The target was the bacterial small ribosomal subunit protein bS20.

Target sequence: MPNSVSAKKSLRQNLRRRARNRSQRSSLRTVVKKVRLAVAAGEAEEARKLLRAATKRLDQAATKKLIHKNKAARTKSRLARLVNAGSAE

Starting minibinder sequence: SIEDLPPAEREDAEARLEDIEVALELRRAGAQHLREMGREVRRLAREGDLDAARRLARRLRRRRRNLRRQIIQAEADIQD

Predicted structure:
Amino acid sequence: MPNSVSAKKSLRQNLRRRARNRSQRSSLRTVVKKVRLAVAAGEAEEARKLLRAATKRLDQAATKKLIHKNKAARTKSRLARLVNAGSAE
Amino acid sequence: SIEDLPPAEREDAEARLEDIEVALELRRAGAQHLREMGREVRRLAREGDLDAARRLARRLRRRRRNLRRQIIQAEADIQD
């Protein structure tokens, strides 16, 4: 039997890293979804507040390479356009 | 099926489905919000509060215009 202690430690570290990254991406998607839900509800001020928070989270995720910077830029642009289209009240 | 796609392609497919869901929710929830505002305008008018009814009717028209823009943008995002 090869050295299973080192192989098992490496596997546990990889599984924890994958779980953390999945959780962080899920949390990011939730923040983005909250902006979209506020827009759909006609809550312009809440949508602007949530847009600021989502923008910060998307920038942080791109810096950490959790998502590609182009995906972060695309998502920010779409959210801003959606929020701005609803803010004429 | 979506589960058979590479991780990057799966995320792109999920994003497109999410764009569709946004457009549908805007149409459904937006229409309900417009209906609720319209009912309130009529109630105020029936009760003789014409100034409040007129103010809310102006807000209703603005909301309808803004909602139309939001739906157009969300549907354009799907086509993108």

All structures and outcomes here were computed by a structure prediction model, and none was tested experimentally.

## Round 1: Glu25 to Val

Replacing Glu25 with Val in the binder's first helix was predicted to be severely damaging. Glu25 had only grazed the target's Ala40, yet the variant could not be placed reliably on the target. So light a contact does not explain the loss, though valine's lack of charge or poorer fit to a helix may have contributed. The starting design remained the incumbent, the best so far.

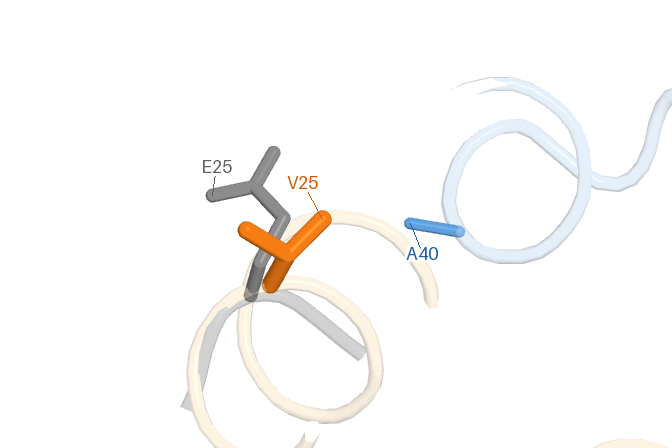
Glu25 to Val near target Ala40, with the variant overlaid on the earlier pose, the old side chain gray, the new one orange and the target blue. The close-ups each come from a single predicted structure, whose polar contacts are dashed; the description keeps to bonds found in a majority of the models.

## Round 2: Glu18 to Asp

Shortening the binder's Glu18 to Asp, also in the first helix, was predicted to be tolerated. A salt bridge to the target's Arg36 faded to a slight touch, while binder Arg62 gained contact with target Glu89. The bridge may have been worth little, or the new contact may have offset it. With the ranking about level, the incumbent stayed.

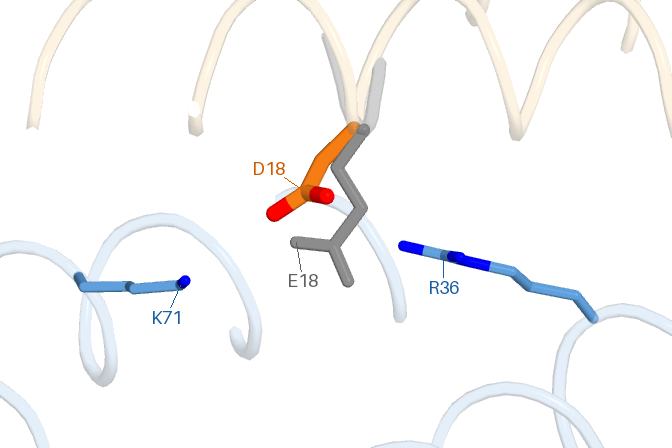
Glu18 to Asp with target Arg36 and Lys71, the old binder overlaid on the new pose.

## Round 3: Asp77 to His

Changing Asp77 to His in the binder's second helix ranked lower and was dropped. Aspartate had rested against the target's Arg78, made a backbone hydrogen bond to it and formed a salt bridge with Arg81. The variant had no dependable binding arrangement. Histidine, mostly neutral but still polar, probably gave up the charge pairing without supplying enough in return.

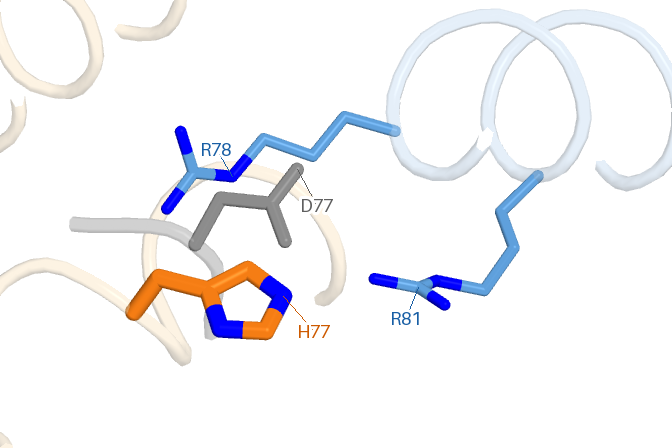
Asp77 to His beside target Arg78 and Arg81.

## Round 4: Ala29 to Ser

The replacement of Ala29 with Ser in the binder's first helix was predicted to diminish binding. Alanine had made a small nonpolar contact with the target's Ala40, and with serine the binder's placement became uncertain. A hydroxyl may be unwelcome against a methyl group, and serine also favors helices less. Ala29 was retained.

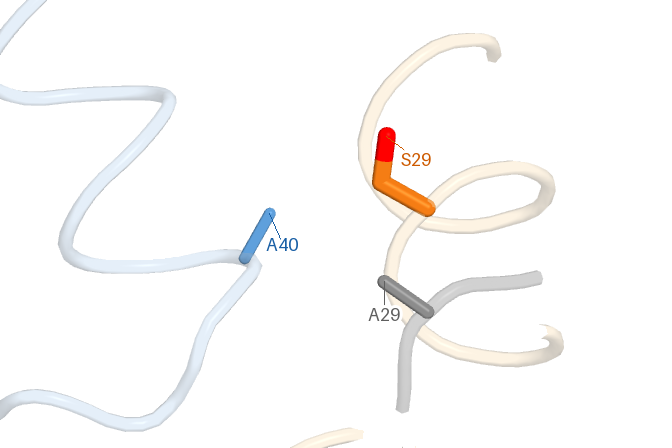
Ala29 to Ser beside target Ala40.

## Round 5: Glu11 to Tyr

With Glu11 changed to Tyr in its first helix, the binder ranked lower, so the incumbent stood. Glu11 had no consistent contact with the target, and the variant gave no trustworthy complex to inspect. The contacts leave this result unexplained.

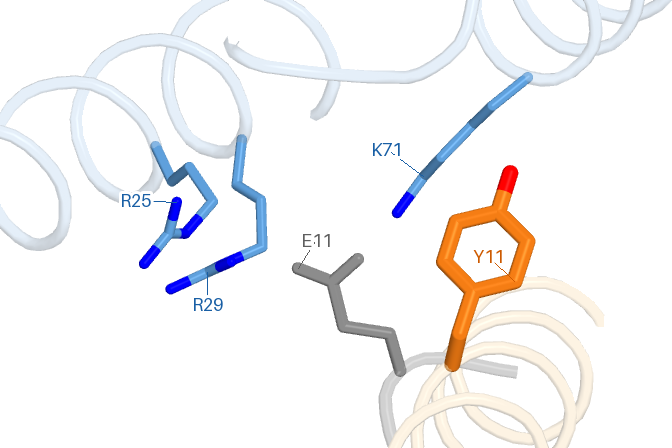
Glu11 to Tyr, overlaid on the earlier pose, with target Arg25, Arg29 and Lys71.

## Round 6: Gln70 to Trp

Gln70 to Trp, in the binder's second helix, was predicted to be damaging and was not kept. Glutamine had hydrogen-bonded to the backbone of the target's Leu82 and lain against Ala85 and Gly86. With tryptophan, no convincing fit emerged. Its large, rigid ring system probably needed more room than was available so close to the target's backbone.

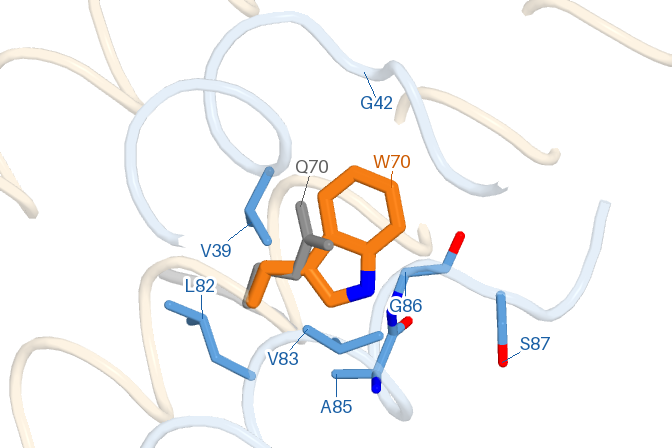
Gln70 to Trp, overlaid on the earlier pose, among target residues including Val39, Leu82, Ala85 and Gly86.

## Round 7: Asp77 to Phe

Replacing Asp77 with Phe in the binder's second helix was predicted to boost binding greatly. The salt bridge to the target's Arg81 disappeared, and the ring instead settled against target Arg78, Arg81 and Leu82. Binder Glu18 also gained packing against target Arg36.

Arginine has a hydrocarbon stem and a flat charged tip, and an aromatic ring can lie against either. Together with the leucine, these arginines apparently offered a surface that rewarded nonpolar packing more than charge pairing. The Phe77 variant became the incumbent.

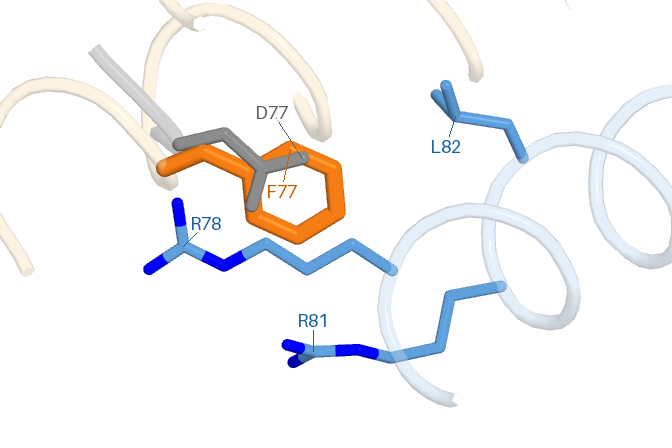
Asp77 to Phe with target Arg78, Arg81 and Leu82.

## Round 8: Asp19 to Lys

Reversing a charge in the binder's first helix, Asp19 to Lys, ranked far lower. Aspartate had formed salt bridges with the target's Arg74 and Arg78, whereas the lysine variant found no reliable position on the target. Repulsion between lysine and those arginines is the likely cause. The incumbent kept Asp19.

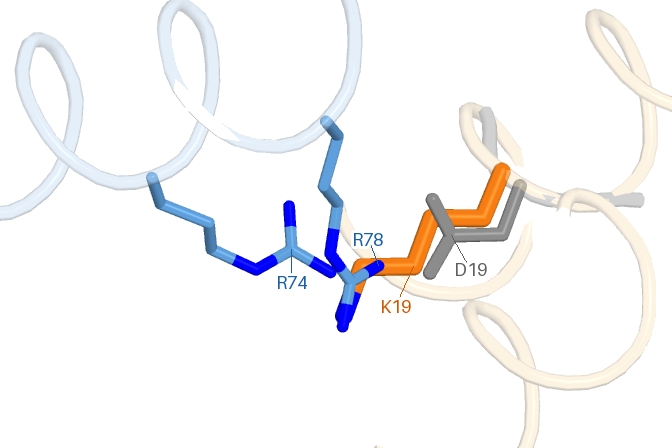
Asp19 to Lys, overlaid on the earlier pose, with target Arg74 and Arg78.

## Round 9: Gln70 to Ala

Trimming Gln70 to Ala in the binder's second helix was predicted to be advantageous. The hydrogen bond to the backbone of target Leu82 was lost, and alanine only brushed the target's Val39, Leu82, Ala85 and Gly86.

Other contacts shifted as well. Binder Leu26 reached target Leu82, and binder Arg63 hydrogen-bonded to the backbone of target Ala41. The binder's Glu18 left target Arg36 for a salt bridge with Lys71, while binder Ala29 lost touch with target Ala40. Removing the long polar side chain may have let the helices settle more favorably. Ala70 was carried forward alongside Phe77.

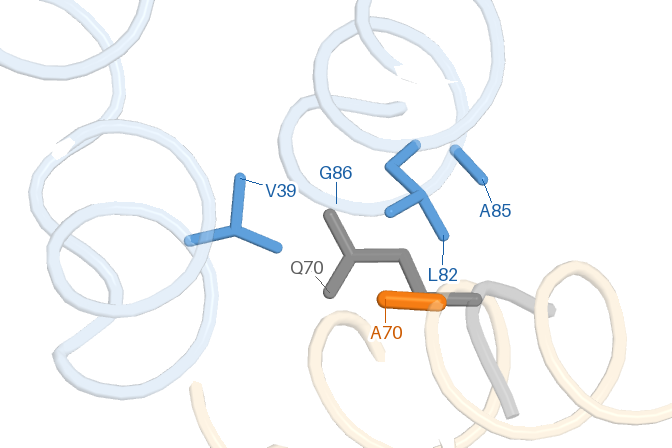
Gln70 to Ala with target Val39, Leu82, Ala85 and Gly86.

## Round 10: Phe77 to Lys

Phe77 to Lys, in the binder's second helix, was predicted to diminish binding sharply. Phenylalanine had covered the target's Arg78, Arg81 and Leu82, with a backbone hydrogen bond to Arg78. Lysine left the modelled complex uncertain, plausibly because it both removed the ring and put a positive charge beside the arginines. Phe77 stayed.

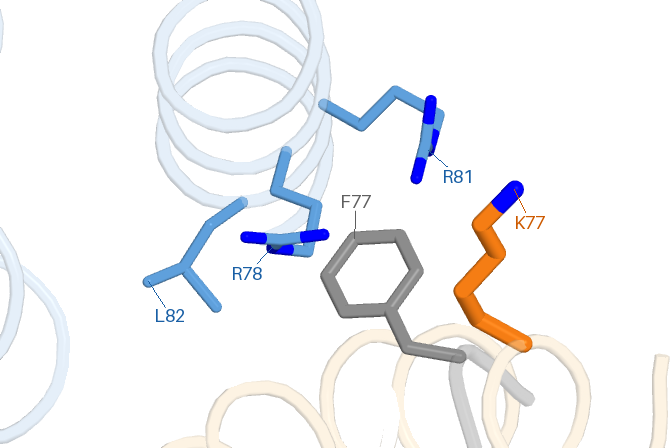
Phe77 to Lys with target Arg78, Arg81 and Leu82.

## Round 11: Asp19 to Gln

Changing Asp19 to Gln in the binder's first helix left the ranking about the same, and the incumbent held. The salt bridges to target Arg74 and Arg78 gave way to a faint contact with Arg78, and binder Glu18 lost its bridge to target Lys71. These bridges thus seemed dispensable, which suggests that lysine's trouble in round 8 came mainly from its positive charge.

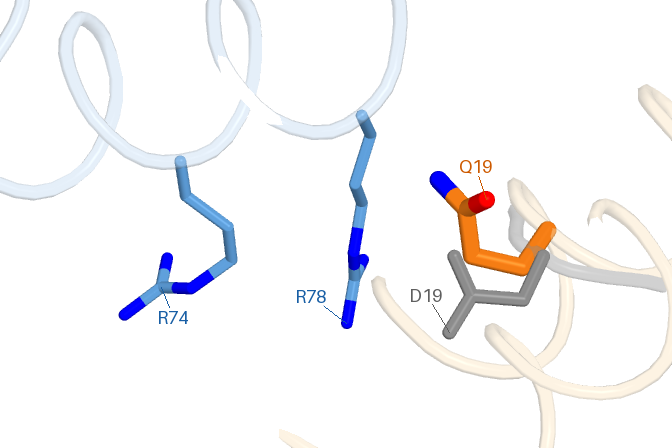
Asp19 to Gln beside target Arg74 and Arg78.

## Round 12: Phe77 to Tyr

The binder ranked lower when Phe77 in its second helix became Tyr. Tyrosine still lay against the target's Arg78, but lost the backbone hydrogen bond and the packing with Arg81 and Leu82. Binder Asp80 also lost its salt bridge to target Arg78. The added hydroxyl, which needs space and a polar partner, may have displaced the ring. The replacement was set aside.

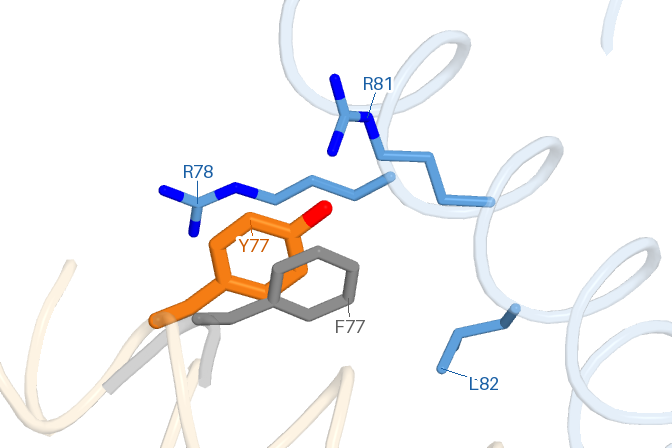
Phe77 to Tyr with target Arg78, Arg81 and Leu82.

## Round 13: Leu26 to Trp

Enlarging Leu26 to Trp in the binder's first helix was predicted to be highly damaging. Leucine had nestled against the target's Val39, Ala40 and Leu82, and the variant could not be positioned with any certainty. This nonpolar patch probably had too little room for tryptophan, so hydrophobic character alone was not enough. Leu26 remained.

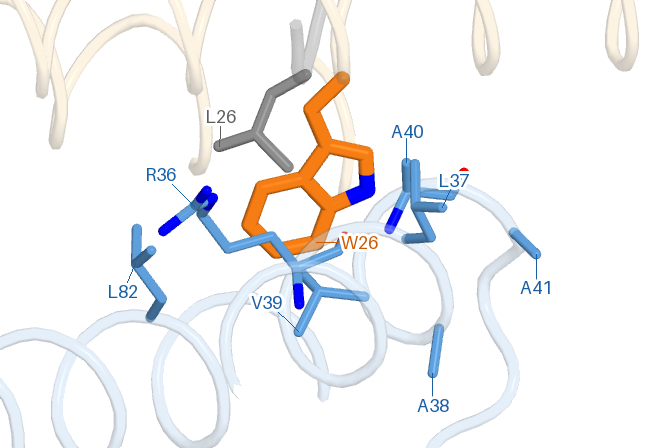
Leu26 to Trp, overlaid on the earlier pose, among target residues including Arg36, Val39, Ala40 and Leu82.

## Round 14: Arg63 to His

Arg63 to His, in the binder's second helix, ranked higher. Arginine had hydrogen-bonded to the backbone of target Ala41 and rested against Gly42. Histidine bonded instead to the backbone of target Ala40 and Gly42 while lying against Ala41 and Gly42. The binder's Arg62 and Asn66 also gained contact with target Glu89, including a hydrogen bond from Asn66 to its backbone.

A compact polar ring may suit the exposed backbone at the end of this target helix better than a long, flexible arginine. His63 joined Ala70 and Phe77 in the incumbent.

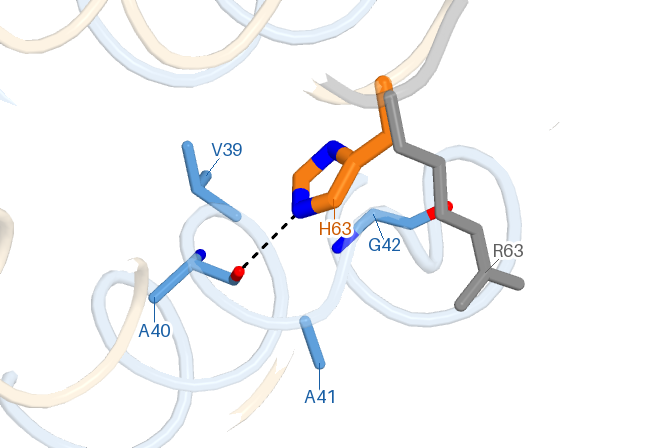
Arg63 to His with target Val39, Ala40, Ala41 and Gly42.

## Round 15: Ala70 to Ile

Replacing Ala70 with Ile in the binder's second helix was predicted to be tolerated, with no clear gain. Alanine's light touches became firmer packing against target Val39, Ala85 and Gly86. However, the binder's Leu26, Arg62 and Asn66 lost contact with target Ala40, Glu89 and Gly86, respectively. The local gain and the losses elsewhere may have cancelled out, and Ala70 was kept.

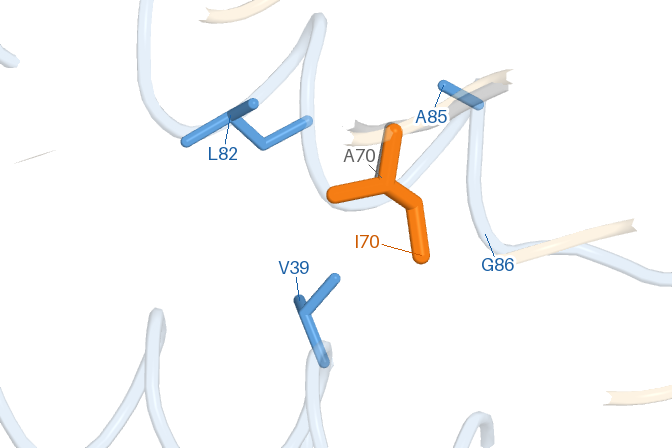
Ala70 to Ile with target Val39, Leu82, Ala85 and Gly86.

## Round 16: Asp80 to Asn

Asp80 to Asn, in the loop that ends the binder, ranked about level with the incumbent and was not adopted. The salt bridge to target Arg78 dwindled to a glancing contact. A charge pair at a chain end, probably mobile and exposed to water, may contribute little.

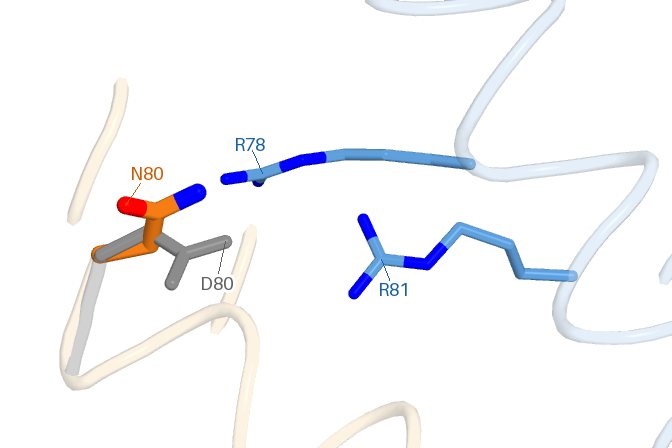
Asp80 to Asn near target Arg78 and Arg81.

## Round 17: Phe77 to Asp

Returning Phe77 to Asp in the binder's second helix ranked far lower, leaving the incumbent unchanged. Aspartate lay against target Arg78 and formed salt bridges with Arg78 and Arg81, but the packing with Arg81 and Leu82 and the backbone hydrogen bond were gone. As in round 7, complementary charge appeared to be worth much less here than a well-fitted ring.

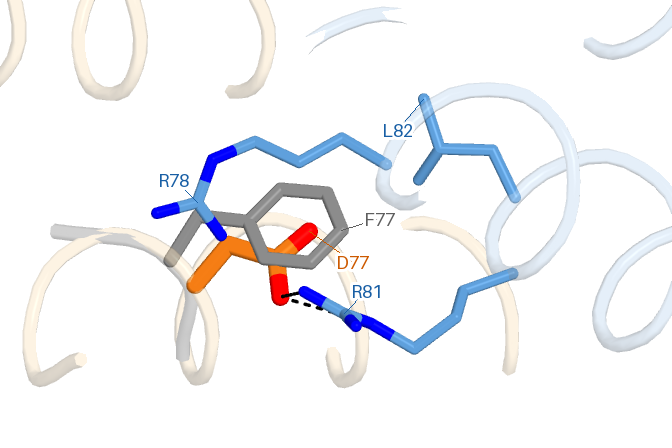
Phe77 to Asp with target Arg78, Arg81 and Leu82.

## The final design

The best design overall was the round 14 variant, carrying Arg63 to His, Gln70 to Ala and Asp77 to Phe. It ranked far higher than the start, and its interface was predicted with confidence.

Final sequence: SIEDLPPAEREDAEARLEDIEVALELRRAGAQHLREMGREVRRLAREGDLDAARRLARRLRRHRRNLRRAIIQAEAFIQD

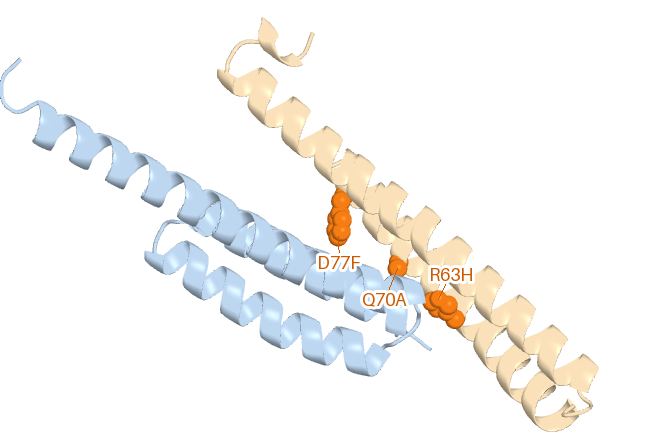
The whole final complex, with the target pale blue, the binder pale orange and the side chains that differ from the start as orange spheres.

## What this target wants from a binder

Above all, the predictions favored phenylalanine at binder position 77, against the target's Arg78, Arg81 and Leu82. They also favored histidine at 63, hydrogen-bonding to the target's backbone at Ala40 and Gly42, and a modest nonpolar side chain at 70, where alanine and isoleucine did about equally well. In the binder's first helix, they supported keeping Leu26 against target Ala40 and Leu82, as well as Glu25, which in the final complex paired with target Arg36 and lay against Lys33 and Leu37.

The predictions disfavored tryptophan at binder positions 26 and 70, lysine facing the target's arginines at 19 or 77, and aspartate or the more polar rings of histidine and tyrosine at 77. Valine at 25, serine at 29 and tyrosine at 11 also ranked lower, so positions with little or no contact were not necessarily free to change. By contrast, the salt bridges from binder positions 18, 19 and 80 could each be given up at little predicted cost. Despite the target's many arginines, the predictions rewarded well-fitted side chains more than charge pairs.